Scientist: The target is a sterol carrier protein from Thermoproteus, possibly just one domain of it.

Its sequence is: MPSNSSAFRPTQDWLAEVCRSISAEKAPPELSIVATEVPWEPSGHITLYFRFENGRCIEAKLLQGKIISRYTLSARYEDLLRIMEGRLSPFAAVPLGKLKIEKGTLGELADYMPLALEIVEAARDSAKNFS

The starting antibody Fv is: VH: EVQLVESGGGLVQPGGSLRLSCAASGFIFSQFQIHWVRQSPGKGLEWVARIIVLISKKRYADSVKGRFTISADTSKNTAYLQMNSLRAEDTAIYYCSRTSFEITIILAYWGQGTLVTVSS VL: DIQMTQSPILLSASVGDRVTITCRASQDIGYELAWYQQRTNGSPRLLIYSASNLASGVPSRFSGSRSGTDFTLTISSLQPEDEADYYCQQYEYYPYTFGAGTKVEIK

Computed backbone of the complex, before any changes:
């Protein structure tokens, strides 16, 4: 179930705020997070696309469809909401099959787990401004 | 087996300082949040602070901001609560708690608590 | 801060009774509510999370429900070991806040 805001939807402005809020010691040059089964989207897919330099997010785009980059994760939209809201741990999401690695390996992505937690925290905090 | 053991409580005068420890075992420490919750006869259970261990991201209750600092040392599997400028209303049993593995924000495991008494 | 109002403060019942404790949130918190049990001289123990989900190892006589901002913990058949204080807690917004507690006594 969604938390206290059934009106939240990702927007470019929300994602721009998320990008401004994140940094990490290590980041890939780019990262795609694909949401599947998106109820308002004709293709059923949206992509949160991030570009990083020196551990800082320099660009983030909300894209229609499934956009694959060098490191790509996917999940059902409902499960991404659960992760953002703290109702599903990112550490548990992969072994539970709720978060899938579309491109990249688990070993490569393990170094980016601190970045993933920064993204989740920023996404959650920023969502309160856009719901 | 998940275990959390608090220590460092004691009697302290107003304005004094204490550091509480929460020694953790039985799980991968960096994958979780650690929270401090205190319990007093006057105010009951009161959330104090939490840390997301892997990224050292912290939050505090307004009543303790600027006076308390939460931290974690992953090499020792231990979280800390540094309490400065202590007041009588800080008198409580202090619990540390770990979140659930699957659900990030629920307080699934609790230690036995350590008593802090702030009195002249 | 979100206020969590528990009732009753004290409940006295016999072994085998069905007991009900309520908790009202001062605003909508969705399903982000937990129930804790605390026996005398013990630590809080998670019973229920997400308003109605039993935590691991909790007996099935415990259940939870939600109607809007009203939440209920039910013990279907009170046992001697259920004598304890019970607390609700919301975790939708920081700071997390707790109800004042309900003491359940065995007659």
């Amino acid at each position: 179930m969604p938390s206290n805001s059934s009106a939240f939807r990702p927007t470019q402005d929300w994602l721009a705020e998320v990008c401004r809020s994140i940094s990490a010691e290590k980041a890939p040059p780019e990262l795609s997070i694909v949401a599947t089964e998106v109820p308002w989207e004709p293709s059923g897919h949206i992509t949160l696309y991030f570009r990083f330099e020196n551990g800082r997010c320099i660009e983030a785009k909300l894209l229609q469809g499934k956009i694959i980059s060098r490191y790509t994760l996917s999940a059902r939209y409902e499960d991404l909401l659960r992760i953002m809201e703290g109702r599903l741990s990112p550490f548990a999401a992969v072994p539970l099959g709720k978060l899938k690695i579309e491109k990249g390996t688990l070993g490569e992505l393990a170094d980016y787990m601190p970045l993933a937690l920064e993204i989740v925290e920023a996404a959650r905090d920023s969502a309160k401004n856009f719901s | 087996e998940v275990q959390l053991v608090e220590s460092g409580g004691g009697l302290v005068q107003p304005g004094g300082s204490l550091r509480l420890s929460c020694a953790a075992s039985g799980f991968i420490f960096s994958q979780f949040q650690i929270h401090w919750v205190r319990q007093s006869p006057g105010k009951g259970l009161e959330w104090v602070a939490r840390i997301i261990v892997l990224i050292s991201k912290k939050r505090y209750a307004d009543s303790v901001k600027g006076r308390f600092t939460i931290s974690a040392d992953t090499s020792k599997n231990t979280a800390y609560l540094q309490m400065n400028s202590l007041r009588a209303e800080d008198t409580a049993i202090y619990y540390c708690s770990r979140t659930s593995f699957e659900i990030t924000i629920i307080l699934a495991y609790w230690g036995q608590g350590t008593l802090v008494t702030v009195s002249s | 801060d979100i206020q969590m109002t528990q009732s009753p403060i004290l409940l006295s019942a016999s072994v085998g009774d069905r007991v009900t404790i309520t908790c009202r949130a001062s605003q909508d918190i969705g399903y982000e509510l937990a129930w804790y049990q605390q026996r005398t001289n013990g630590s809080p123990r998670l019973l229920i999370y997400s308003a109605s989900n039993l935590a691991s190892g909790v007996p099935s006589r415990f259940s939870g429900s939600r109607s809007g901002t009203d939440f209920t913990l039910t013990i279907s058949s009170l046992q001697p070991e259920d004598e304890a204080d019970y607390y609700c807690q919301q975790y939708e917004y920081y700071p997390y806040t707790f109800g004042a507690g309900t003491k359940v006594e065995i007659k």

Where does it sit?

Colleague: On a mostly helical surface. The target offers a nonpolar patch (F91, M113, P114, L117), an acidic stretch (E118, E121, D125) and a loop from G86 to S89, all met by the heavy chain. The light chain reaches R87 and the target's N-terminal tail. Numbering is sequential along each chain. Every structure and binding change here is a computational prediction, not an observation.

Scientist: The first round is heavy I55K. In CDR-H2, I55 rests against the target's P114, L117 and E118. What happens?

Colleague: Predicted affinity falls sharply, and no reliable pose emerges. Lysine might have paired with E118, but it probably cannot replace isoleucine's compact packing on P114 and L117. The starting Fv remains the working design.

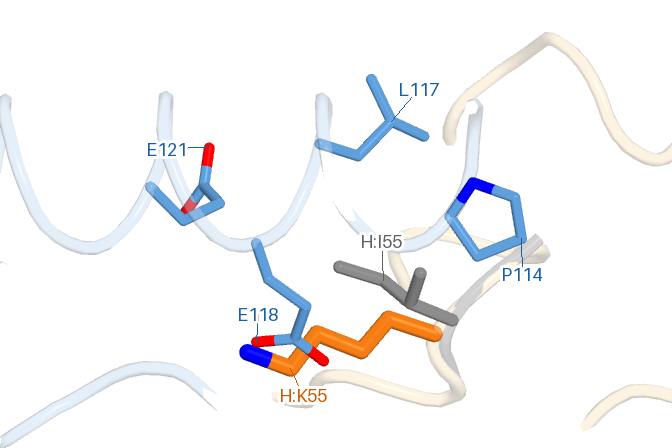
Heavy I55K, laid onto the earlier pose, is shown by target P114, L117, E118 and E121, with the old side chain gray, the new one orange and the target blue. Throughout, dashed lines are the polar contacts of just the one model drawn; the text counts only contacts that most of the models share.

Scientist: What about heavy K57S? That lysine forms a salt bridge with the target's E118 and lies against E121.

Colleague: The modelled interface deteriorates, so K57 stays. Serine only grazes E121 and loses the bridge, suggesting that this acidic stretch needs both reach and positive charge.

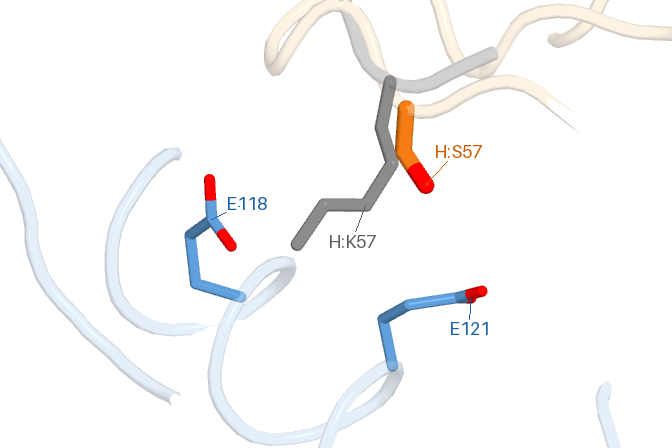
Heavy K57S is shown with target E118 and E121.

Scientist: And heavy I103D + light Y93Q? I103, in CDR-H3, leans on the target's R87, and Y93, in CDR-L3, on its N4.

Colleague: Predicted affinity is about level, and neither is kept. Aspartate touches R87 without forming a salt bridge, while glutamine skims R124. Light E32 takes over the N4 contacts from light E92, so contacts seem mostly to be traded.

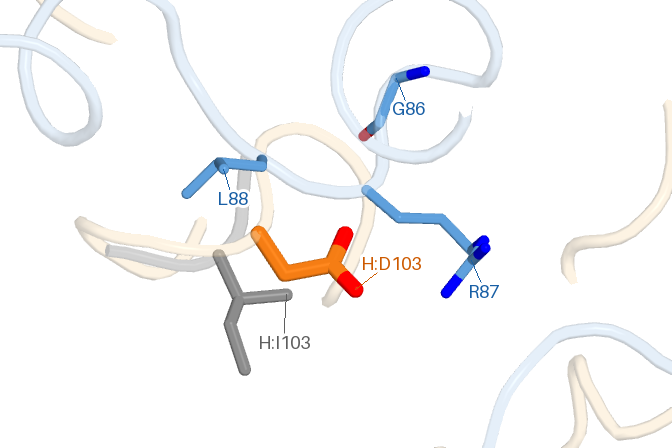
Heavy I103D is shown with target G86, R87 and L88.

Scientist: Take heavy I55M + F101L. I55 covers the target's P114, L117 and E118, and F101 packs against its F91 and A92.

Colleague: There is a large fall in predicted affinity, with no trustworthy pose, and both are dropped. The replacements are still hydrophobic, so shape may matter: methionine is unbranched and flexible, and leucine lacks a ring to set against F91. Either could be responsible.

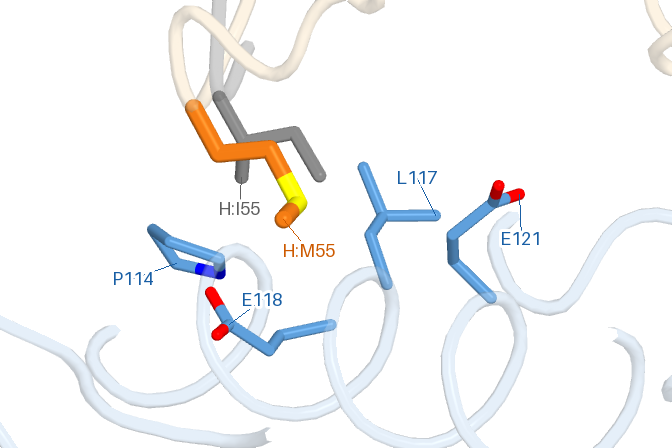
Heavy I55M is shown with target P114, L117, E118 and E121.

Scientist: How does heavy Q31I + L54E fare? Q31, in CDR-H1, touches the target's F91, and L54 contacts its M113, P114 and L117.

Colleague: The modelled interface deteriorates badly, so the working design stands. Isoleucine still meets F91, but glutamate loses M113. A negative charge on a nonpolar patch near target acids is a plausible cause, though the pair leaves that unproven.

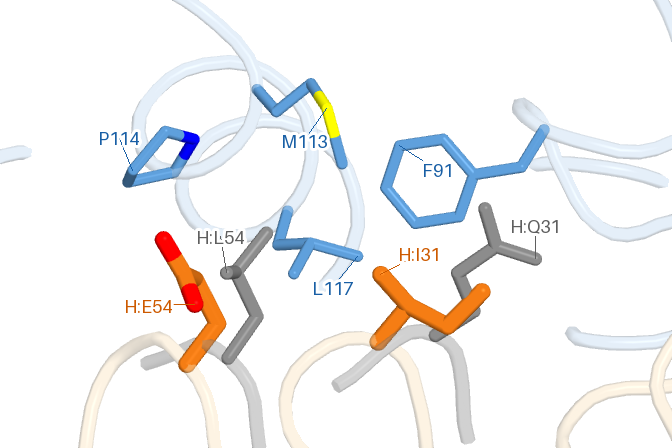
Heavy Q31I + L54E is shown with target F91, M113, P114 and L117.

Scientist: What does light Y93G do? The tyrosine lies against the target's N4.

Colleague: Predicted affinity rises, and Y93G enters the working design. Glycine makes no lasting target contact, but heavy E102 now reaches A92 and light S50 reaches M1. Perhaps the added flexibility lets the Fv settle differently; the contacts give no clear explanation.

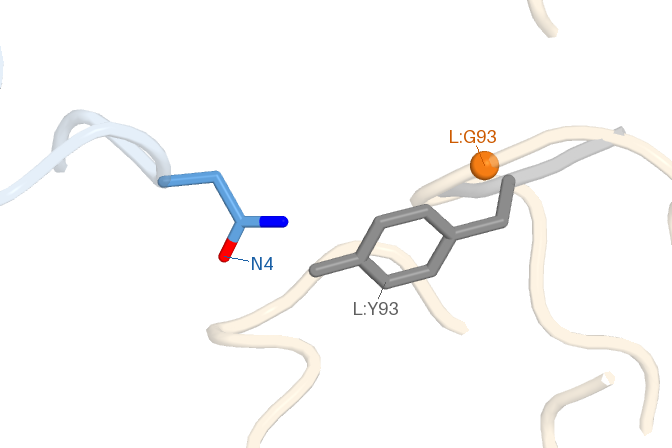
Light Y93G is shown with target N4.

Scientist: Now heavy L54E + light Y31W. L54 sits on the target's M113, P114 and L117, and Y31, in CDR-L1, currently touches its P2.

Colleague: Predicted affinity falls, and neither carries forward. Glutamate reaches F91 but again loses M113, while tryptophan only brushes S3. Two setbacks with different partners cast suspicion on L54E without isolating it.

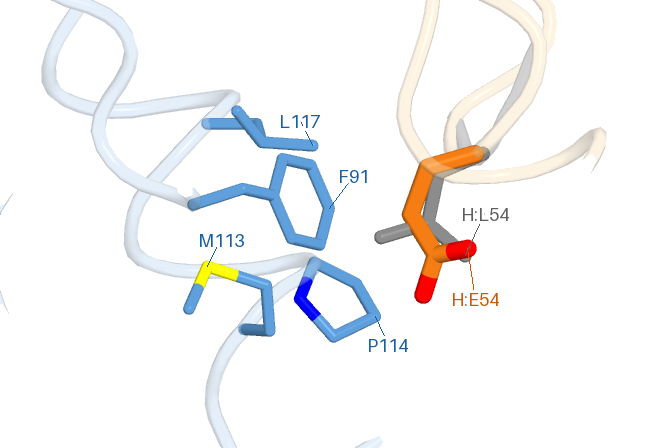
Heavy L54E is shown with target F91, M113, P114 and L117.

Scientist: What about heavy I105L + light E92Y? I105 packs against the target's G86 and shares a backbone hydrogen bond with it. E92 has no stable contact at this point.

Colleague: The modelled interface improves, and the working design takes both. Leucine touches G86 and R124, although heavy 104 and 105 lose their backbone-to-backbone bonds to G86. Light Y92 makes backbone hydrogen bonds with R124 and K128, light Y91 adds one with R124, and heavy R59 gains a salt bridge to E121. Engaging that helix more fully probably helps, but the credit belongs to the pair.

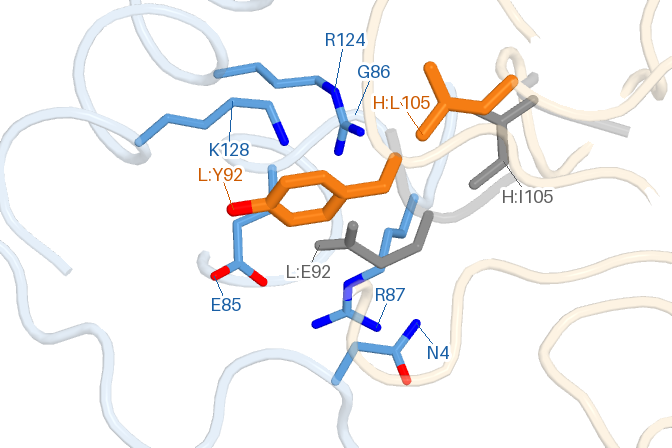
Heavy I105L + light E92Y is shown with target N4, E85, G86, R87, R124 and K128.

Scientist: And heavy R50N + light G30N? R50 forms a salt bridge with the target's E121, while G30 scarcely meets its N4.

Colleague: Predicted affinity falls steeply, so both are discarded. Heavy N50 has no steady partner, and heavy K57 also loses its bridge to E118. Light N30 merely skims N4 and S6. The lost charge pairs look like the main cost, though replacing a glycine could also strain its loop.

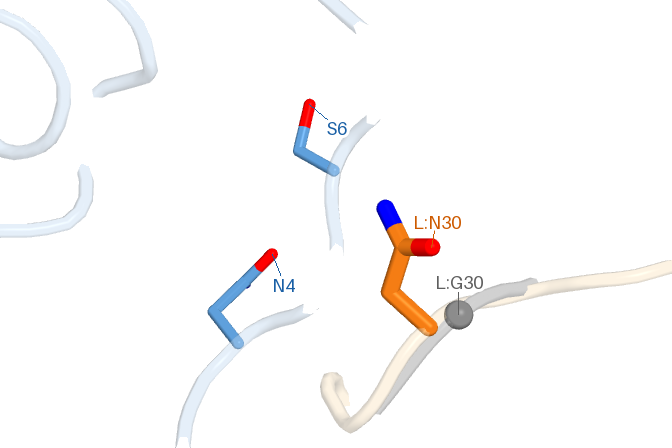
Light G30N is shown with target N4 and S6.

Scientist: Consider heavy T104V + L105K. T104 hydrogen-bonds to the backbone of the target's G86 and touches S89. L105 lies against G86 and R124.

Colleague: The modelled interface deteriorates, and the working design is unchanged. Both new residues form backbone bonds with G86, and lysine also bonds to the E85 backbone. However, position 105 leaves R124, and two salt bridges vanish: light E32 to R124 and heavy R59 to E121. Lysine's charge may sit poorly near R124.

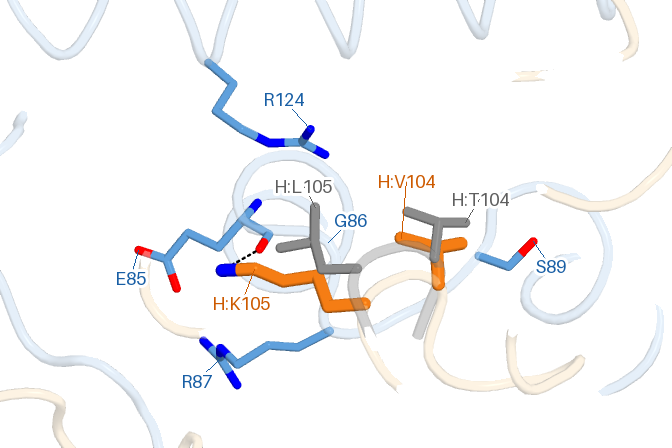
Heavy T104V + L105K is shown with target E85, G86, R87, S89 and R124.

Scientist: What of heavy T104P alone, replacing that threonine bonded to the target's G86 and resting on S89?

Colleague: Predicted affinity rises, and the substitution is kept. Proline gives up the hydrogen bond but nestles against G86, L88 and S89. Its ring may fit this loop closely while stiffening CDR-H3.

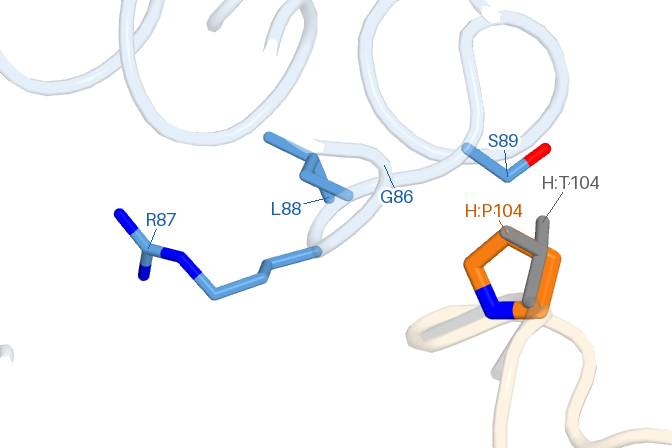
Heavy T104P is shown with target G86, R87, L88 and S89.

Scientist: And light Y31F? In the working design, this tyrosine has no persistent target contact.

Colleague: Predicted affinity hardly moves, so Y31 stays. Phenylalanine touches the target's P2, S3 and N4, but that tail may be too mobile to reward packing.

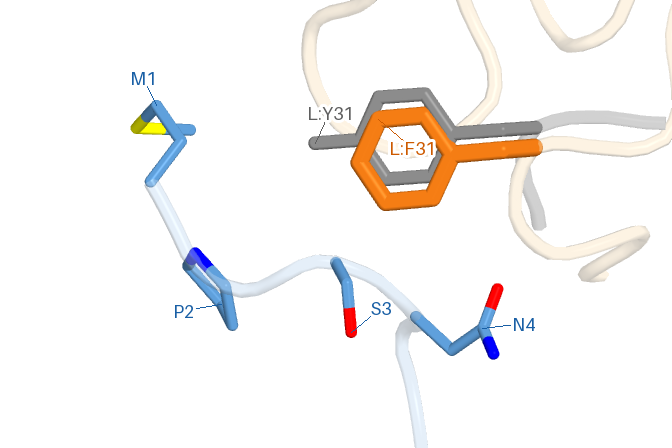
Light Y31F is shown with target M1, P2, S3 and N4.

Scientist: How about heavy L54I + L105T? L54 now contacts the target's F91, M113, P114 and L117, and L105 its G86 and R124.

Colleague: The modelled interface deteriorates greatly, and both leucines are retained. Isoleucine loses M113, as glutamate did. Threonine keeps its neighbors and adds a hydrogen bond to the G86 backbone. Both replacements branch closer to the main chain and may fit less well, but their effects cannot be separated.

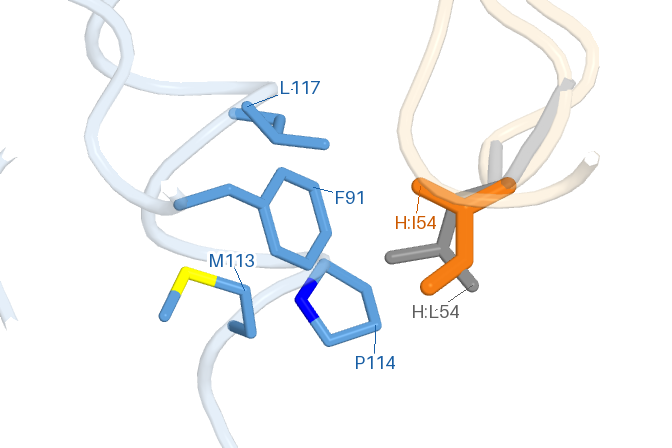
Heavy L54I is shown with target F91, M113, P114 and L117.

Scientist: What does light I29L do? I29 makes no steady contact with the target.

Colleague: The modelled interface is essentially unchanged, and I29 stays. Leucine finds no partner either, as might be expected of a conservative substitution off the contact surface.

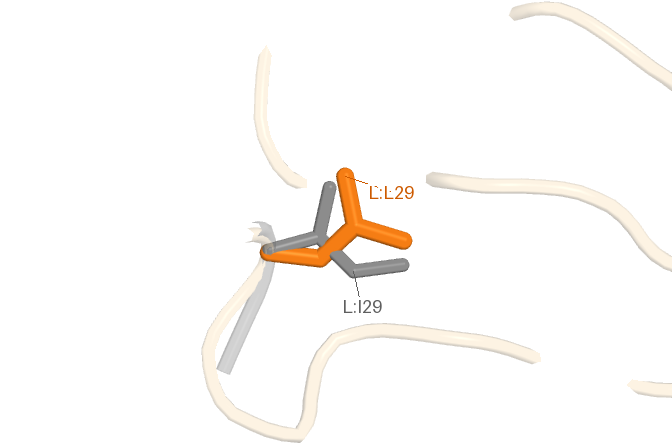
Light I29L is shown, with no target residue close enough to draw.

Scientist: Which design comes out best overall?

Colleague: The one with heavy T104P + I105L and light E92Y + Y93G. Its predicted affinity is far above the start's, and its interface is modelled with confidence.

Its sequence is: VH: EVQLVESGGGLVQPGGSLRLSCAASGFIFSQFQIHWVRQSPGKGLEWVARIIVLISKKRYADSVKGRFTISADTSKNTAYLQMNSLRAEDTAIYYCSRTSFEIPLILAYWGQGTLVTVSS VL: DIQMTQSPILLSASVGDRVTITCRASQDIGYELAWYQQRTNGSPRLLIYSASNLASGVPSRFSGSRSGTDFTLTISSLQPEDEADYYCQQYYGYPYTFGAGTKVEIK

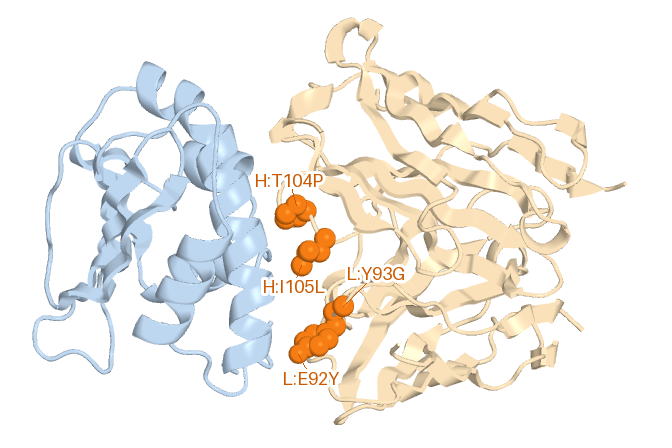
The final complex has the target pale blue, the binder pale orange and the side chains that differ from the start as orange spheres.

Scientist: So what does this target want from a binder?

Colleague: The predictions favor heavy L54, I55 and F101 as hydrophobic cover for its nonpolar patch, and long, positive heavy R50, K57 and R59 opposite E118, E121 and D125. At the target's loop, they favor proline at heavy 104, with heavy E102 bonding to the S89 backbone and pairing with R82. Around R124 and K128, they favor heavy L105 together with light Y92, beside acidic light E32 and a glycine at light 93.

They argue against charge on the nonpolar patch and against short, neutral residues facing the acids. Even conservative swaps at the hydrophobic positions look risky, though those appear only in pairs. Extra contact with the target's N-terminal tail shows little predicted benefit.